# A nanobody against a bacterial TfoX N-terminal domain

The starting design is a 122-residue nanobody, modelled against a bacterial TfoX N-terminal domain-containing protein. Numbering runs sequentially along each chain, without an antibody scheme.

Target: MAVSSSFQVLVLDQLSRAIERIRARPMFGGVGIYSGDLFFALIADDTVYFKADESTRPEFEARGMGPFRPFGEEGGTMQYYQLPEDLLEDPEALRPWAEKAIAIARRSKAKRPSRRRGA

Starting design: QVQLQESGGGLVQAGGSLRLSCAASGTTIRNGLLGWYRQAPGKERELVAGIITRDYTEYADSVKGRFTISRDNAKNTVYLQMNSLKPEDTAVYYCAVRVRVPNRPGYSAVYWGQGTQVTVSS

Computed backbone of the complex, before any changes:
């Protein structure tokens, strides 16, 4: 039987208040979080990380939030940054952060060109 | 007790191929984060290939197009197929996995193998 942590339940509930069509899939003892089919966030060790790029990374860094390290200190990082915890208490404040992460995920997917046939 | 056992290393001529295996016991790699790292003498350990999520696989630039990471959940094993090997690929190769901690929802632990030597002669 799969058991979600109380933190996972809280995070998903707060995100669902801010964003439609939130889905979660189990990953590595945490969850991957989707809006529809767009993977934009993850939870690992009761910490929430949102997809970031150069447009949003300064907001995370200004709050002292760092990137996710999938294999610990010895491994590399991903472009997913720890979400400031105060946002989890306020879905209205959370929503613009989530919308930006989703937009980044959408742009990343849209920027992957279809293979073009010689026209 | 989680253990990772790498195998498949050895001596190979440049241009050749090797397939590394990392068999896990004491845990399942299903839904885990899986990676291969390497460390050459005098250098820092570097990521070679990783399966981070179902939607995200990463490779070092130096191995793209030549190396392929994969997994077999039924055999609880991670693989690294290494083609077109170069002397610069000579290193100790380490398997790494991040998997859930049993009976602690939301938590995970990272485990590393002991390494397997790959030597590519010119």
């Amino acid at each position: 039987m799969a058991v979600s942590s109380s933190f996972q339940v809280l995070v998903l509930d707060q995100l669902s208040r801010a964003i439609e069509r939130i889905r979660a899939r189990p990953m590595f003892g945490g969850v991957g979080i989707y809006s529809g089919d767009l993977f934009f966030a993850l939870i690992a060790d009761d910490t929430v990380y949102f997809k970031a790029d150069e447009s949003t990374r300064p907001e995370f860094e200004a709050r002292g939030m760092g990137p996710f390290r999938p294999f610990g200190e010895e491994g590399g990082t991903m472009q997913y940054y720890q979400l400031p915890e105060d946002l989890l208490e306020d879905p209205e404040a959370l929503r613009p952060w989530a919308e930006k992460a989703i937009a980044i995920a959408r742009r990343s997917k849209a920027k992957r060109p279809s293979r073009r046939r010689g026209a | 007790q989680v253990q990772l056992q790498e195998s498949g290393g050895g001596l190979v001529q440049a241009g050749g191929s090797l397939r590394l295996s990392c068999a896990a016991s004491g845990t399942t790699i299903r839904n885990g984060l899986l990676g291969w790292y390497r460390q050459a003498p005098g250098k820092e350990r570097e990521l070679v290939a990783g399966i981070i999520t179902r939607d995200y696989t990463e490779y070092a630039d130096s191995v793209k197009g030549r190396f392929t990471i994969s997994r077999d959940n039924a055999k609880n094993t991670v693989y690294l197929q290494m083609n077109s090997l170069k002397p610069e690929d000579t290193a100790v190769y380490y398997c790494a996995v991040r998997v859930r901690v049993p009976n602690r929802p939301g938590y995970s632990a990272v485990y590393w193998g002991q390494g397997t030597q790959v030597t590519v002669s010119s």

The binder's Leu33, Arg98 and several framework residues gather around the target's loop residues Phe28, Pro70 and Phe71, and Arg98 also forms a salt bridge with target Asp45. CDR2 rests on target Met27, Phe39 and Met78, with its Arg54 near the like charge of target Arg25.

Every structure and effect described here is computed rather than measured. Each mutant is built on the best design so far and compared with it.

## CDR3 and CDR2

The first mutant, Arg100→Glu with Ala109→Gly, is predicted to be a weaker binder. Position 100 only grazes target Phe28 with either side chain, and binder position 109 has no steady contact. The pose shifts, however: CDR2 gains contacts, but the binder's Leu33 and Arg98 leave target Phe68, and Arg98 loses a hydrogen bond to the backbone of target Arg69.

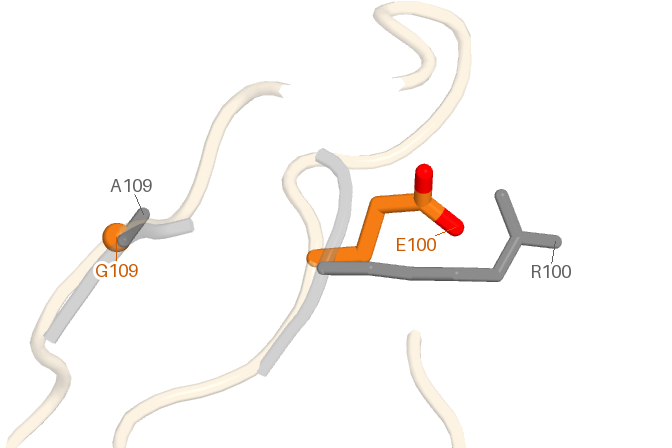
Arg100→Glu and Ala109→Gly, with old side chains gray and new ones orange; target residues, blue in the close-ups, are too distant to appear. Each close-up shows one of several predicted models, with close polar atoms joined by dashes; a bond that most other predictions lack is treated as absent in the text.

With Arg54→Tyr and Val110→Ser, modelled engagement with the target likely fades. No reliable pose emerges, so only the old contacts can guide us. Tyrosine removes a charge near target Arg25, but serine gives up valine's nonpolar packing against target Phe71, a plausible cost.

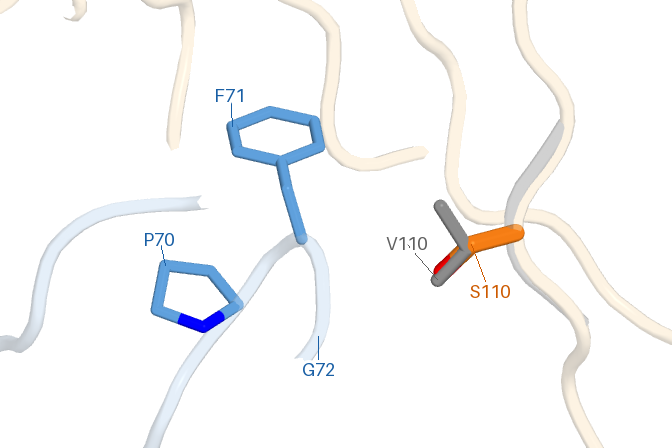
Val110→Ser laid onto the earlier pose, beside target Pro70, Phe71 and Gly72.

From what the model says, Asp55→Phe with Ser108→Pro likely diminishes binding, and the placement becomes uncertain. The binder's Asp55 has no steady partner, whereas Ser108 hydrogen-bonds to target Asp45 through both backbone and side chain. Proline has neither an amide hydrogen nor a hydroxyl, though the bulky phenylalanine could also be responsible.

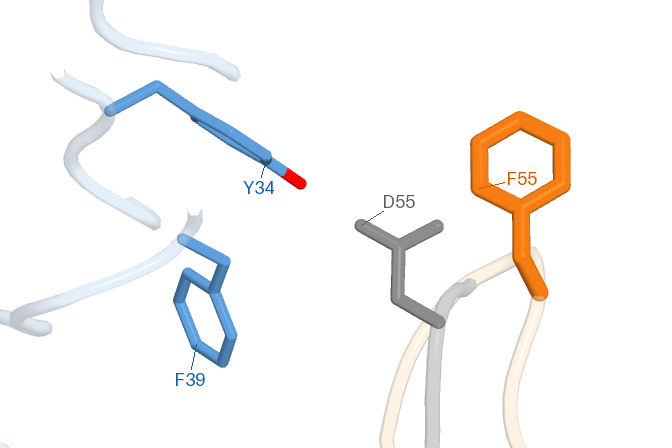
Asp55→Phe laid onto the earlier pose, near target Tyr34 and Phe39.

Where Asp55→Gly, Val99→Thr and Arg100→Glu are made, predicted affinity climbs. In a shifted pose, the binder's Gly55 gains a backbone-to-backbone hydrogen bond with target Ala110, perhaps because glycine permits a closer approach. Glu100 packs on target Gly29, Thr99 skims target Phe28 as valine did, and Arg54 no longer crowds target Arg25. Arg100→Glu has now appeared in both a loss and a gain, a reminder that grouped substitutions cannot be credited separately. All three are carried forward.

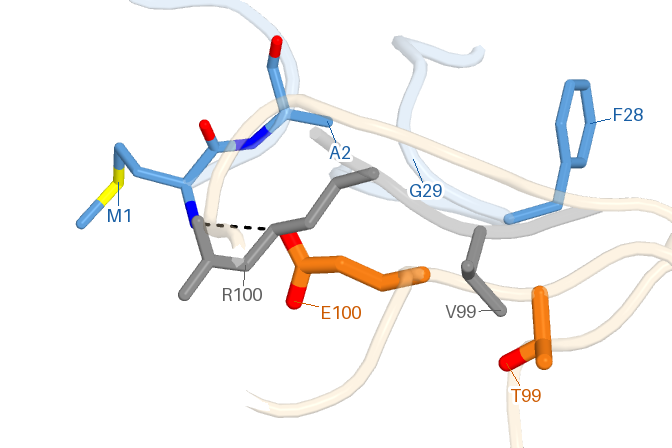
Arg100→Glu and Val99→Thr, with target Met1, Ala2, Phe28 and Gly29.

With Glu100→Leu and Ser108→Met, the binder is expected to bind far less avidly, and the model cannot place it confidently. Both original residues lie by target Gly29, Ser108 now only loosely. The replacements are nonpolar, but this patch may offer no pocket to bury them.

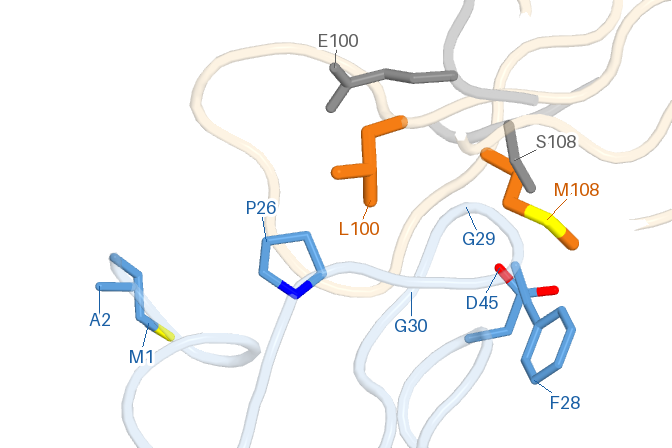
Ser108→Met and Glu100→Leu, near target Phe28, Gly29 and Asp45.

The mutant combining Arg98→Lys, Pro105→Gln and Gly106→Ser is predicted to be a much weaker binder, with no dependable pose. The binder's Pro105 and Gly106 make little contact, but Arg98 packs on target Phe28 and Phe71, pairs with Asp45 and hydrogen-bonds to the Pro70 backbone. Lysine keeps the charge without the flat guanidinium group that can serve several partners at once. That is one possible cause, and altered loop shape is another.

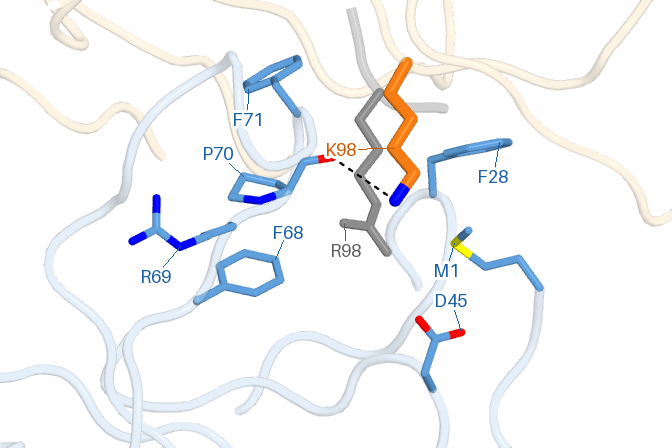
Arg98→Lys among target Phe28, Asp45, Pro70 and Phe71.

## CDR1

The Gly32→Ala mutant's predicted engagement with the target likely intensifies. Both residues merely brush target Phe28, so the contacts do not explain the gain. Alanine restricts the backbone more than glycine and may steady the loop. The substitution joins the best design so far.

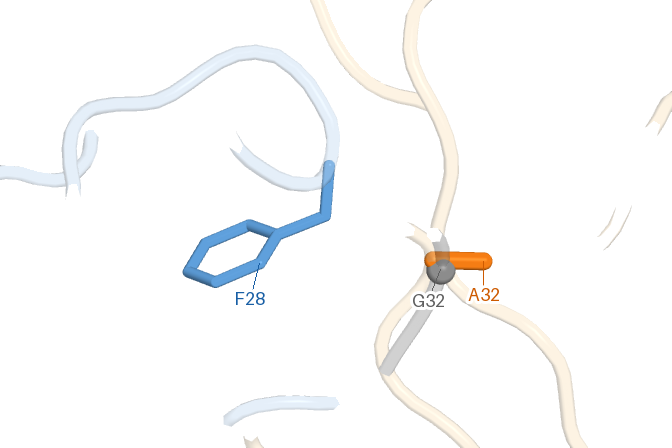
Gly32→Ala beside target Phe28.

According to the model, Arg30→Ser likely diminishes binding sharply. Neither side chain has a steady target contact, yet two CDR2 hydrogen bonds disappear: binder Gly55 to target Ala110, and binder Tyr56 to the backbone of target Ala105. Arg30 may therefore support the binding arrangement indirectly.

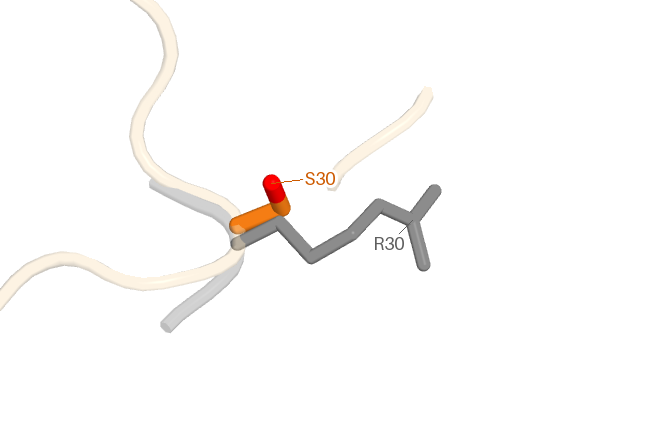
Arg30→Ser, with no target residue close enough to draw.

## CDR2 and its neighbouring loops

Where Glu58→Val, Arg98→Lys and Gly106→Gln are made, predicted affinity falls steeply and no convincing pose remains. The binder's Glu58 packs on target Met78 and Gln79 and hydrogen-bonds to the Gln79 backbone, which valine's side chain cannot do. Arg98's network is again at stake, while Gly106 has only glancing contacts. The blame cannot be divided.

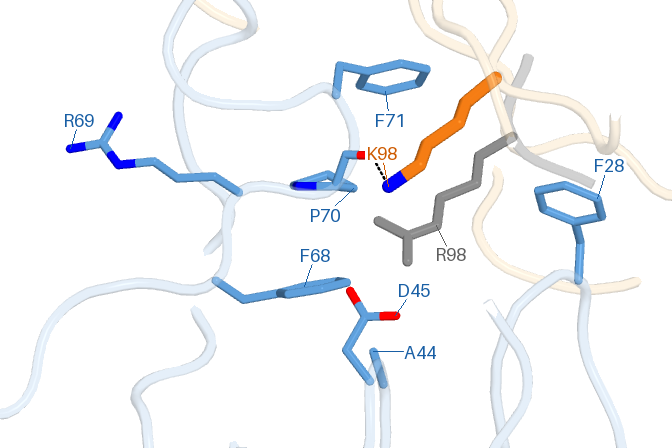
Arg98→Lys, with target Phe28, Asp45, Pro70 and Phe71 nearby.

With Thr53→Asp and Arg54→Glu, the binder is predicted to bind more avidly. Asp53 keeps threonine's packing on target Met27 and Phe39 and its hydrogen bond to Tyr34, and adds a salt bridge with target Arg25. The binder's Asn31 also gains a hydrogen bond to that arginine. Position 54 has no steady contact before or after, although reversing its charge may suit this positive neighbourhood. Both substitutions are carried forward.

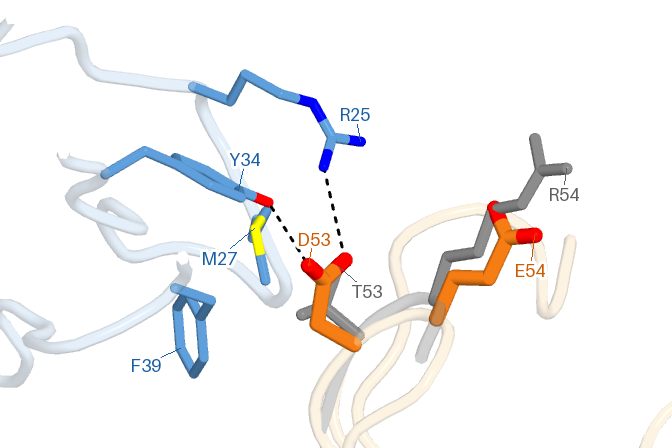
Thr53→Asp and Arg54→Glu, with target Arg25, Met27, Tyr34 and Phe39.

As a variant of the best design so far, Glu58→Arg is a far weaker predicted binder. Glu58 by now has a salt bridge with target Lys51 as well as its Met78 and Gln79 contacts. Arginine trades all of these for a hydrogen bond to the backbone of target Thr77. Because this substitution stands alone, it is good evidence that the site prefers an acid to a base.

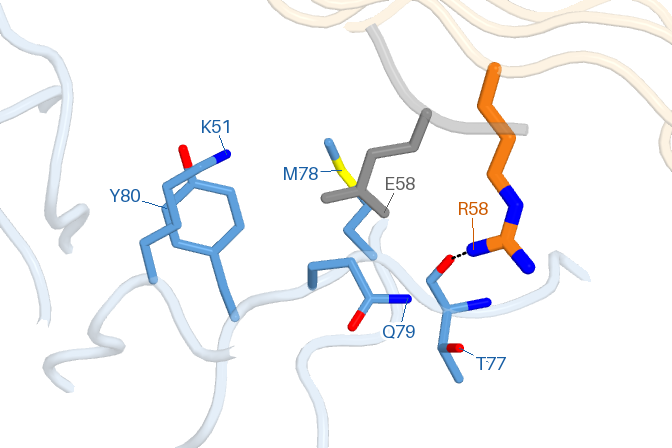
Glu58→Arg near target Lys51, Thr77, Met78 and Gln79.

With Asn31→Phe and Tyr56→Thr, computed engagement likely fades. Phe31 preserves the backbone hydrogen bond to target Phe28, but loses asparagine's bond to target Arg25, and the binder's Asp53 loses its salt bridge too. Tyr56 packs on target Phe39, Lys51, Ala105 and Lys109 and hydrogen-bonds to the Phe39 and Ala105 backbones. The shorter threonine retains only the Phe39 packing.

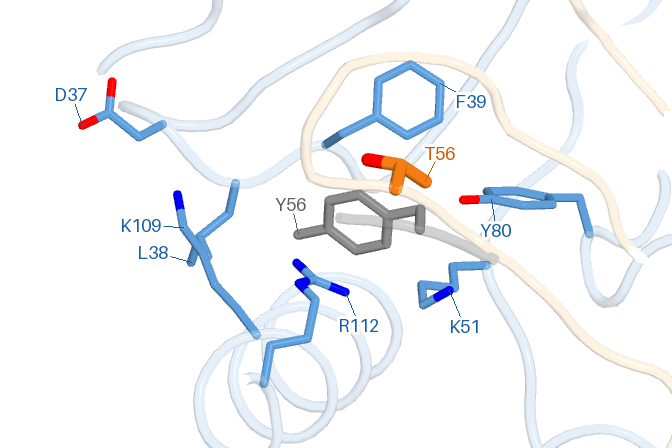
Tyr56→Thr, with target Phe39, Lys51, Tyr80 and Lys109.

From what the model says, Gly35→Pro, Ile52→Asp and Tyr107→Glu together likely diminish binding greatly, leaving the pose unresolved. The binder's Ile52 nestles among target Phe28, Phe39, Met78 and Tyr80, where burying a charge should be costly. Proline may also distort the strand at Gly35, which grazes target Phe71, and glutamate replaces a ring that packs on target Met1.

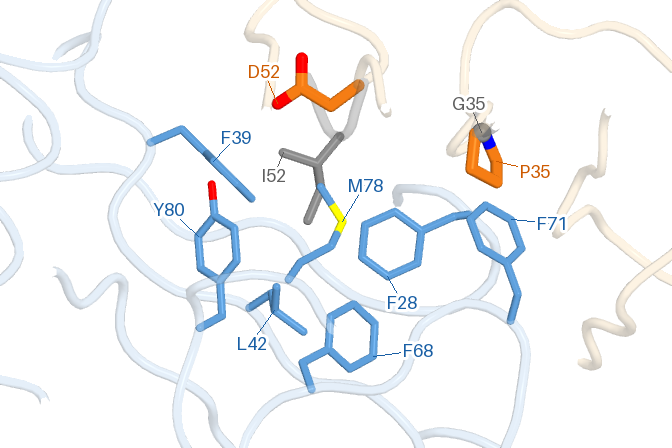
Ile52→Asp and Gly35→Pro laid onto the earlier pose, among target Phe28, Phe39, Phe71, Met78 and Tyr80.

Where Ile52→Phe and Tyr107→Phe are made, modelled affinity drops a long way. Phe52 keeps only target Met78 from isoleucine's partners, and the neighbouring Asp53 stops packing on target Tyr34 and Phe39. Phe107 leaves target Met1 and just grazes Gly29. Position 52 seems to need the right shape as well as a nonpolar side chain, though neither mutant tests it alone.

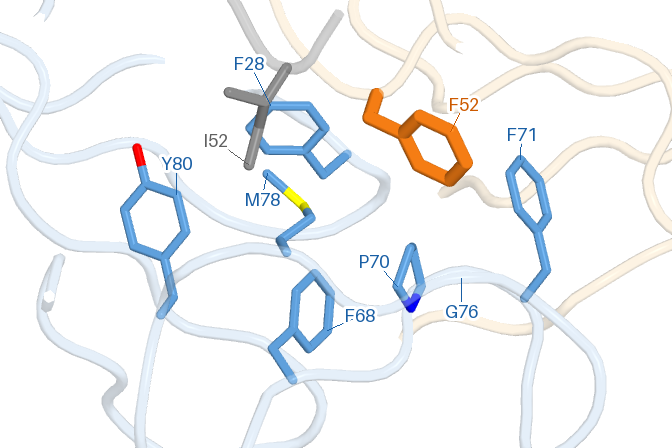
Ile52→Phe, with target Phe28, Phe71, Met78 and Tyr80.

With Gly35→Ser, Gly55→Ala and Glu58→Arg, the binder is expected to bind much less avidly, and the model settles on no trustworthy pose. Glu58→Arg is already costly alone and could account for this. The other substitutions add side chains near target Phe71 and at the backbone bond to target Ala110, but their own effects are unknown.

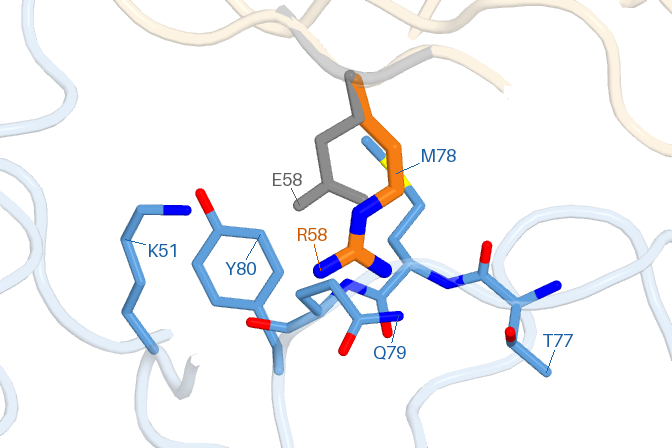
Glu58→Arg laid onto the earlier pose, near target Lys51, Met78 and Gln79.

## CDR1 beside target Phe28

Ala32→Asn is predicted to give a much weaker binder. Like alanine, asparagine only skims target Phe28. Elsewhere, the binder's Tyr37 and Leu47 gain contacts with target Gly76, while Ile52 leaves target Phe28 and Asp53 stops packing on target Tyr34. With alanine outperforming both glycine and asparagine, a small nonpolar group may best position the surrounding loops.

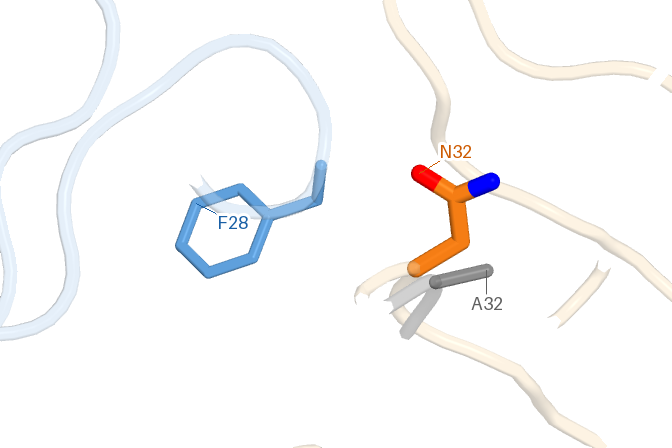
Ala32→Asn beside target Phe28.

## The whole interface

The best design overall carries Gly32→Ala, Thr53→Asp, Arg54→Glu, Asp55→Gly, Val99→Thr and Arg100→Glu. It has a confidently modelled interface and is predicted to bind far better than the start.

Final design: QVQLQESGGGLVQAGGSLRLSCAASGTTIRNALLGWYRQAPGKERELVAGIIDEGYTEYADSVKGRFTISRDNAKNTVYLQMNSLKPEDTAVYYCAVRTEVPNRPGYSAVYWGQGTQVTVSS

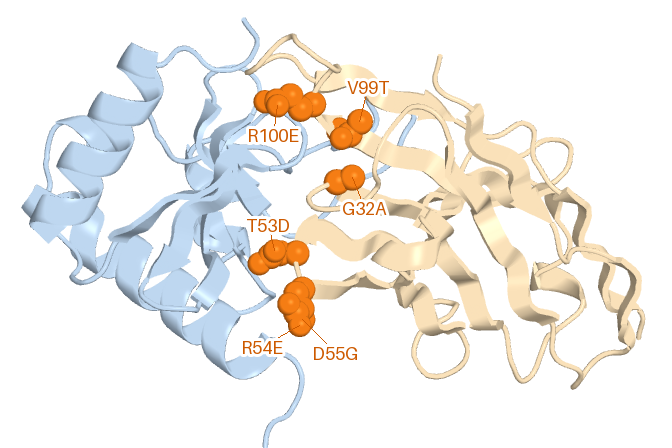
The final complex, with the target pale blue, the binder pale orange and the changed side chains as orange spheres.

The predictions favor a nonpolar centre, with the binder's Leu33, Ile52, Val110 and Trp112 covering the target surface around Phe28, Phe71 and Met78. Around it they favor matched charges: binder Asp53 with target Arg25, Glu58 with target Lys51, and Arg98 with target Asp45. The binder's Asn31 supplies a polar partner for target Arg25, Tyr56 a long aromatic reach toward target Ala105, and Gly55 a backbone bond to target Ala110.

Single substitutions argue for keeping binder Arg30 and Ala32, despite their scant contact, and against arginine at position 58. Less directly, the grouped substitutions suggest avoiding a charge or an aromatic ring at binder position 52, lysine at 98, a short side chain at 56, and proline or methionine at 108.